Nanobody design against a telomere-length maintenance and DNA damage repair domain-containing protein

The target was a telomere-length maintenance and DNA damage repair domain-containing protein from Pentapetalae.

Target sequence, possibly a single domain: MVTSRDVQEIVSKLSSDKAKTREEGIKFLNTWLEGERSIGFCKYLGKKTAELKPDEIPHSETWPFFTNLLIQCASLEISSSSKRRLPKLICAKSLRIVVQHAEDDKFSGKRLPLLAVVKNLFNHICEVLHNDNVPSFQLEYGIILRHLLTVRDYRFQMKRRTYCSESMISTNNL

Starting nanobody, numbered sequentially along its chain: QVQLQESGGGLVQPGGSLRLSCAASGTLASIENMGWYRQAPGKERELVASILNTGIAIYAESVEGRFTISRDNVKNTLYLQMNSLKPEDTAMYYCRDFSSTSWGQGTQVTVSS

All structures and changes in binding were computed by a model, not measured.

1. The first step swapped binder Ser50 to Asn, Tyr59 to Phe, Ser99 to Ala and Ser100 to Gly. Per the model, this probably lowered affinity for the target by a large margin. In CDR2, Asn50 still lay against target Gln72 but lacked serine's hydrogen bond to it, and Phe59 lost tyrosine's contact with target Asp17. In CDR3, Ala99 gained backbone hydrogen bonds to target Asn120, Asn123 and Arg161. The CDR2 losses may have outweighed that gain.

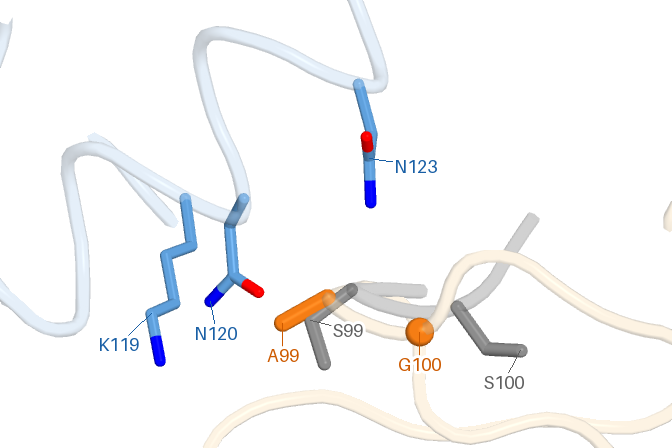
Ser99 to Ala and Ser100 to Gly, with old side chains gray, new ones orange, and target Lys119, Asn120 and Asn123 blue. Here and below, any dashes link polar atoms that lie close in one sampled model; only those that persist from model to model count as bonds in the text.

2. With Ile56 to Lys in CDR2 and Phe98 to Glu in CDR3, the binder was predicted to be far looser than the baseline. Lys56 kept contact with target Ser15 but not Phe65, and Glu98 lost the packing against target Ile71. Binder Glu32 also lost its contacts with target Asn68 and Ala116. Both swaps put a charge where nonpolar side chains had met, a plausible cost.

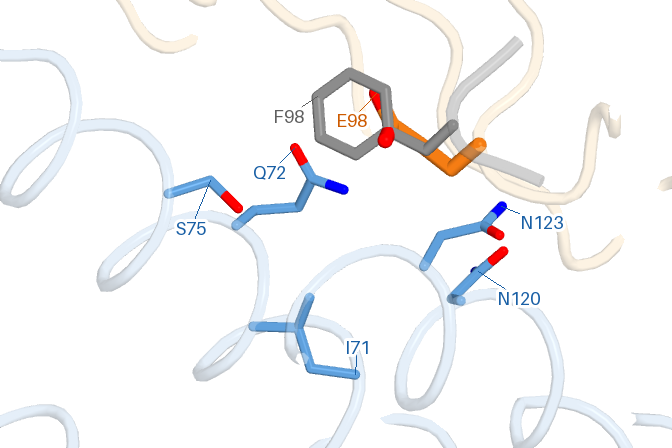
Phe98 to Glu, with target Ile71, Gln72, Ser75 and Asn123.

3. For Ile56 to Arg and Ser100 to Phe, the predicted outcome was a large loss of affinity. The model found no reliable placement for this variant. Ile56 had rested on target Ser15 and Phe65, and the Ser100 backbone had bonded to target Asn123. Charge at the former site or bulk at the latter may have been responsible.

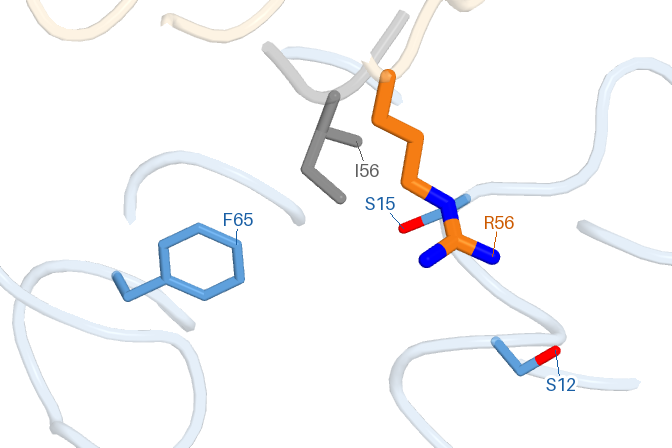
Ile56 to Arg, with target Ser12, Ser15 and Phe65.

4. Asn53 to Phe, Tyr59 to Trp, Phe98 to Gln and Thr101 to Arg left the binder's predicted hold far looser than the baseline's. Asn53 had only grazed target Ile57, whereas Tyr59, Phe98 and Thr101 had leaned on target Asp17, Ile71 and Tyr163, respectively. The new complex was too uncertain to show which swap mattered.

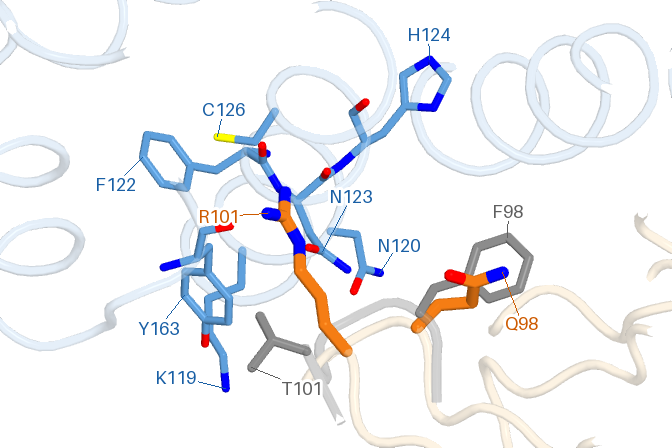
Phe98 to Gln and Thr101 to Arg, laid onto the baseline's pose, with target Lys119, Asn123 and Tyr163.

5. According to the model, Met34 to Leu in CDR1 probably boosted affinity, and this variant became the baseline. Neither side chain touched the target consistently. Elsewhere, binder Leu47 gained a backbone hydrogen bond to target Ser79, while binder Leu52 and Phe98 picked up target Leu69 and Ser75, respectively. Binder Glu32 lost its contacts with target Asn68 and Ala116. The benefit seemed indirect, perhaps because branched leucine altered how nearby parts of the nanobody sat.

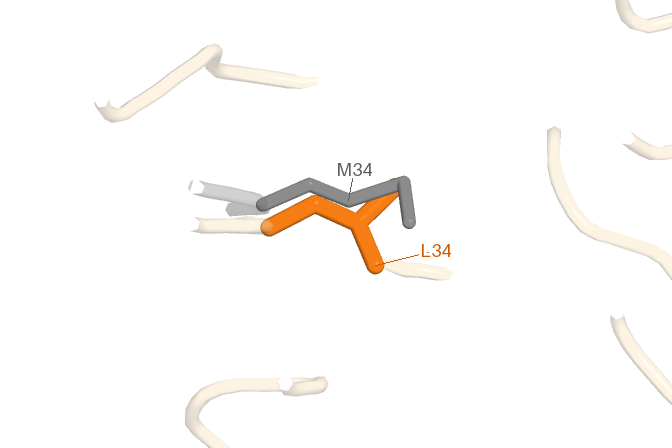
Met34 to Leu, with no target residue near enough to draw.

6. With Ile58 to Gln in CDR2 and Ser99 to Ala, the binder was predicted to be tighter than the baseline, and both swaps were kept. Gln58 retained packing against target Arg22, Gln72 and Leu76, and added hydrogen bonds to target Gln72 and the backbone of target Leu14. Binder Asn33 gained bonds to target Asn68 and Gln72, although binder Leu52 lost some packing. Ala99 made the same contacts as serine, so the likelier contributor was glutamine, whose amide could satisfy polar groups that isoleucine could only cover.

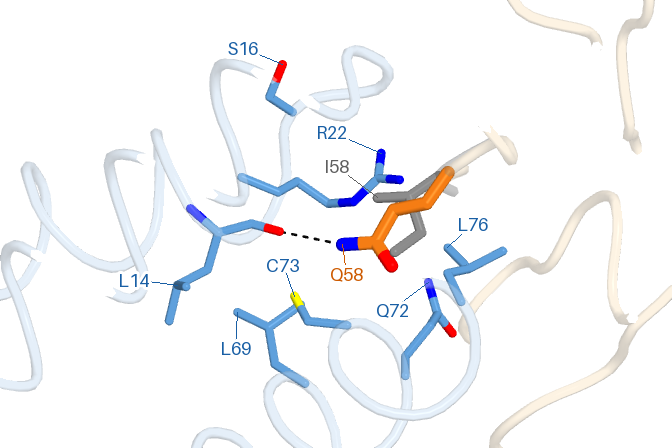
Ile58 to Gln, with target Leu14, Arg22, Gln72 and Leu76.

7. For Asn33 to Leu in CDR1, the predicted outcome was essentially no change in affinity, and the baseline stood. Hydrogen bonds to target Asn68, Gln72 and Asn120 gave way to packing on Gln72. Binder Ser50 traded packing on that same glutamine for a backbone bond, and binder Leu52 regained target Asn68. Gains and losses apparently balanced, perhaps because interface hydrogen bonds partly just replace bonds to water.

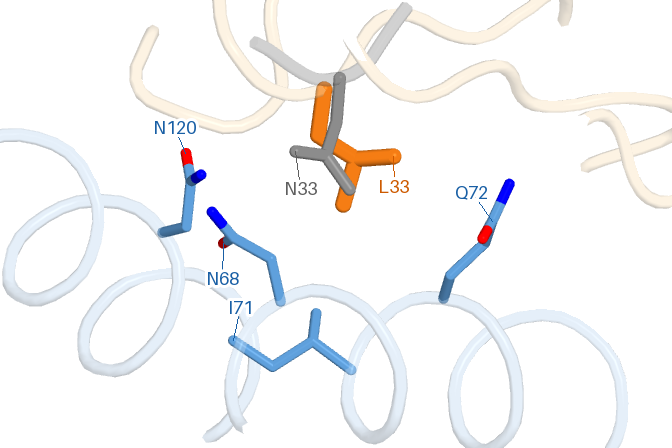
Asn33 to Leu, with target Asn68, Ile71, Gln72 and Asn120.

8. Glu32 to Asp, Asn33 to Leu, Ile56 to Val and Ala99 to Ser left the predicted hold tighter, and all four entered the baseline. Where Glu32 had only brushed the target, the shorter Asp32 hydrogen-bonded to target Asn68 and Asn120, partners that Leu33 gave up. Val56 lost target Phe65 but gained a backbone bond to target Gln72, and Ser99 added one to target Arg161. Asp32 and Leu33 may have complemented each other, although no swap could be credited alone.

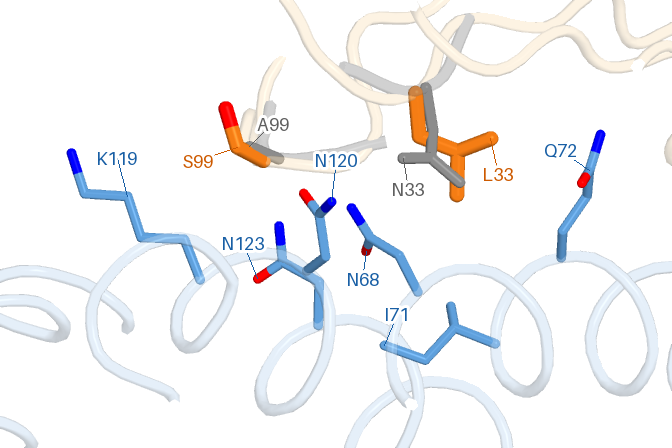
Ala99 to Ser and Asn33 to Leu, with target Asn68, Gln72, Lys119 and Asn120.

9. Per the model, Asp32 to Gln, Ser50 to Tyr, Ile51 to Gln and Gln58 to Trp probably lowered affinity sharply. No dependable binding arrangement emerged. Ser50 and Gln58 had both hydrogen-bonded to target Gln72, so large aromatic rings may have crowded that site. Lengthening Asp32 could also have disturbed its bonds to target Asn68 and Asn120.

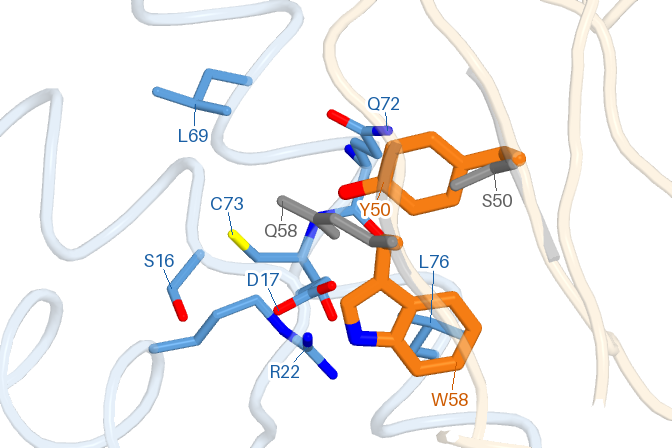
Gln58 to Trp and Ser50 to Tyr, laid onto the baseline's pose, with target Arg22, Gln72 and Leu76.

10. With Ser100 to Gly, the binder was predicted to be about on par with the baseline, and serine stayed. The hydrogen bond to target Asn123 came from the backbone and survived removal of the side chain. This suggested that the same swap had not driven the loss in step 1.

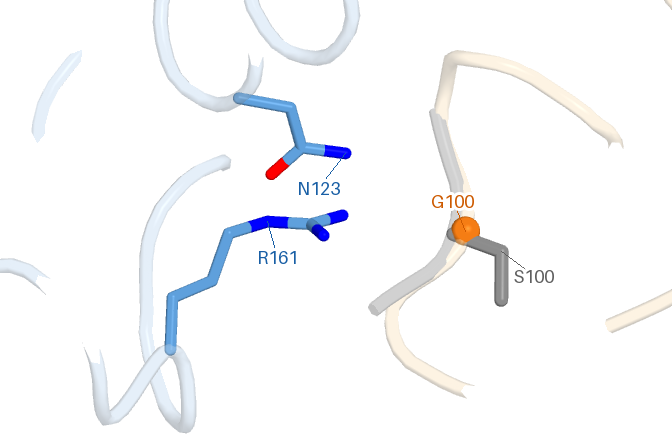
Ser100 to Gly, with target Asn123 and Arg161.

11. For Leu52 to Gln, Thr54 to Leu, Val56 to Leu and Ser100 to His, the prediction was a large loss of affinity. Leu52 in CDR2 had covered target Phe65, Asn68, Leu69 and Gln72. Gln52 kept only the last, hydrogen-bonding to it while binder Ser50 and Gln58 each lost a bond there. Leu54 added contact with target Ile57, but His100 lost the backbone bond to target Asn123. Glutamine may have both uncovered a nonpolar patch and competed with its neighbours.

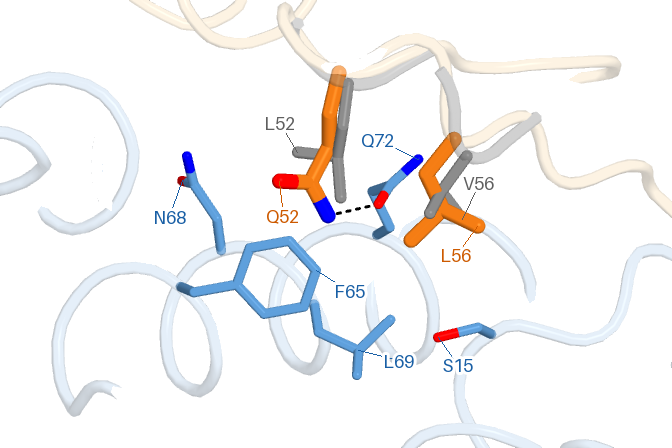
Leu52 to Gln and Val56 to Leu, with target Ser15, Phe65, Leu69 and Gln72.

12. Leu33 to Trp left the modelled hold far looser than the baseline's. Tryptophan reached target Asn68 as well as Gln72, but binder Leu52 came away from target Phe65 and Leu69, and binder Gln58 lost its bond to the backbone of target Cys73. Since asparagine and leucine had fared alike here, size seemed to matter more than polarity, with the large ring probably displacing CDR2.

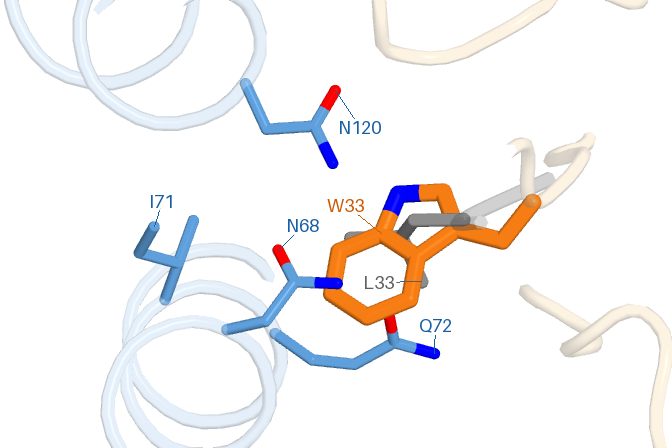
Leu33 to Trp, with target Asn68, Ile71, Gln72 and Asn120.

13. By the model's estimate, Ser50 to Glu and Arg96 to Glu probably cut affinity steeply, and the binder could not be placed with confidence. Arg96 in CDR3 had formed a salt bridge with target Glu127, which a glutamate would be expected to repel. Glu50 also brought length and charge to a spot where a small hydroxyl had suited target Gln72. Either swap might have been enough.

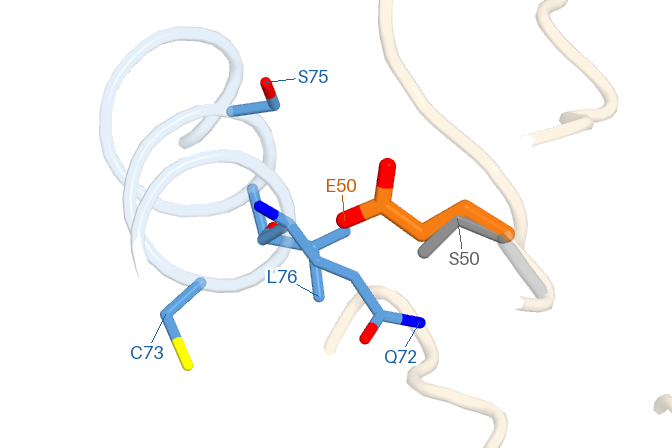
Ser50 to Glu, laid onto the baseline's pose, with target Gln72, Cys73, Ser75 and Leu76.

14. With Val56 to Ile, Gln58 to Ile, Phe98 to Val and Thr101 to Val, the binder was predicted to be much looser than the baseline. The isoleucines recovered their original packing, at the expense of hydrogen bonds to target Leu14, Gln72 and Cys73. In CDR3, Val98 lost the backbone bond to target Asn123, and Val101 the contact with target Arg161. Binder Asp32 and Ser99 also lost bonds. Nonpolar contact apparently could not replace this polar network.

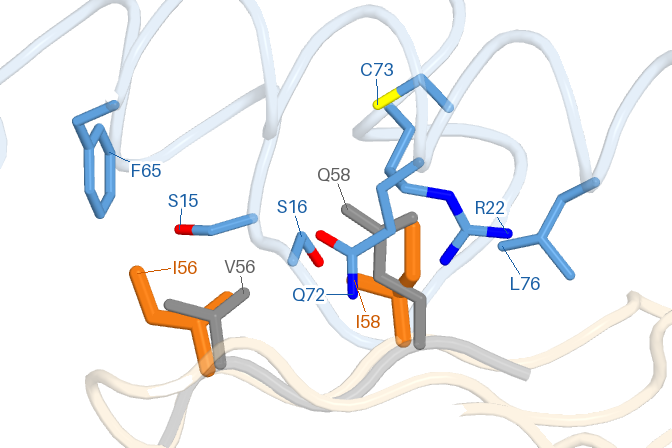
Gln58 to Ile and Val56 to Ile, with target Ser15, Arg22, Phe65 and Gln72.

15. For Asp32 to Phe, Val56 to Ile, Ala57 to Pro and Gln58 to Ile, the computed outcome was a large loss of affinity. Phe32 lay against target Pro58 and Ala116 instead of bonding to target Asn68 and Asn120. Binder Ile58 touched only target Gln72 and Leu76, and Pro57, like alanine, scarcely met the target. Trading hydrogen bonds for packing was again a plausible cause, though proline may also have strained CDR2.

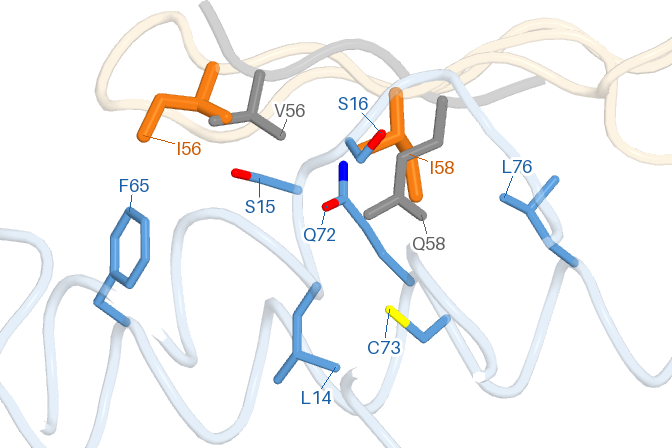
Gln58 to Ile and Val56 to Ile, with target Leu14, Phe65, Gln72 and Leu76.

16. Leu52 to Met and Arg96 to Ile left the predicted hold looser than the baseline's. Met52 kept all of leucine's partners, whereas Ile96 lost the salt bridge to target Glu127 and found no lasting replacement. Binder Gln58 also stopped packing against target Cys73. The missing charge pair was the likeliest explanation, although neither swap was tested alone.

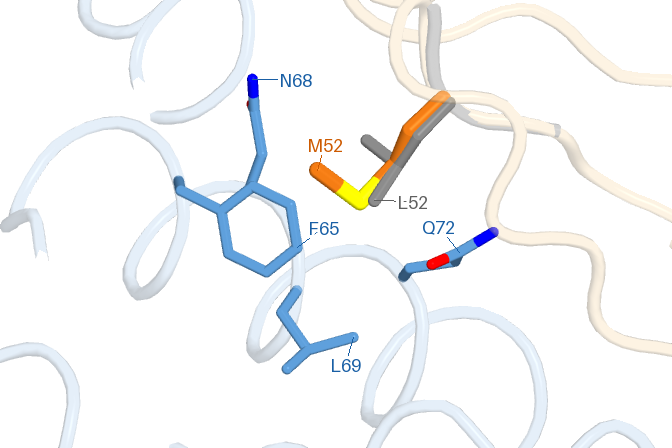
Leu52 to Met, with target Phe65, Asn68, Leu69 and Gln72.

The best design was the baseline set in step 8, predicted to bind far more tightly than the start. It carried Glu32 to Asp, Asn33 to Leu, Met34 to Leu, Ile56 to Val and Ile58 to Gln, and its interface was modelled with confidence.

Final sequence: QVQLQESGGGLVQPGGSLRLSCAASGTLASIDLLGWYRQAPGKERELVASILNTGVAQYAESVEGRFTISRDNVKNTLYLQMNSLKPEDTAMYYCRDFSSTSWGQGTQVTVSS

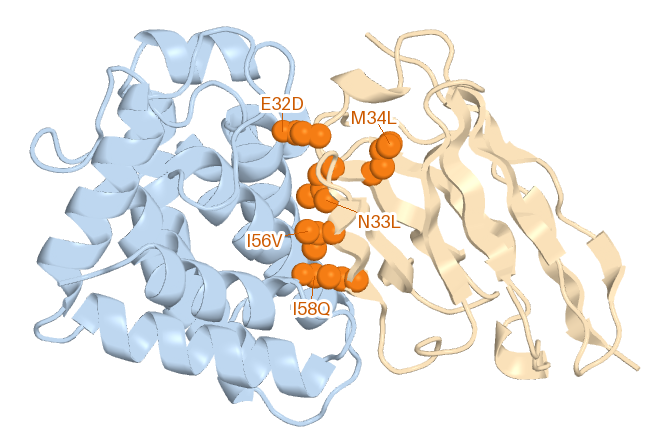
The whole final complex, with the target pale blue, the binder pale orange and side chains that differ from the start as orange spheres.

The predictions favored a binder that surrounded Gln72, on a target helix, with hydrogen bonds and modestly sized side chains. In CDR2 this meant a small serine at 50, a flexible nonpolar residue such as leucine at 52 to cover target Phe65 and Leu69, a compact valine at 56, and a glutamine at 58 to reach the target backbone. In CDR1 they favored a short hydrogen-bonding aspartate at 32, a medium-sized residue at 33, and leucine at 34, the only swap predicted to help on its own. CDR3 supplied a positive charge at 96 facing target Glu127, and backbone bonds from positions 98 to 100 to target Asn123. Framework Leu47 added packing against target Ser75 and Leu76.

The clearest thing to avoid was tryptophan at binder position 33. On the weaker evidence of combined swaps, the predictions also disfavored larger residues at 50 or 100, a polar residue at 52, positive charge at 56, nonpolar residues at 32 or 58, and replacement of Tyr59, Arg96 or Phe98.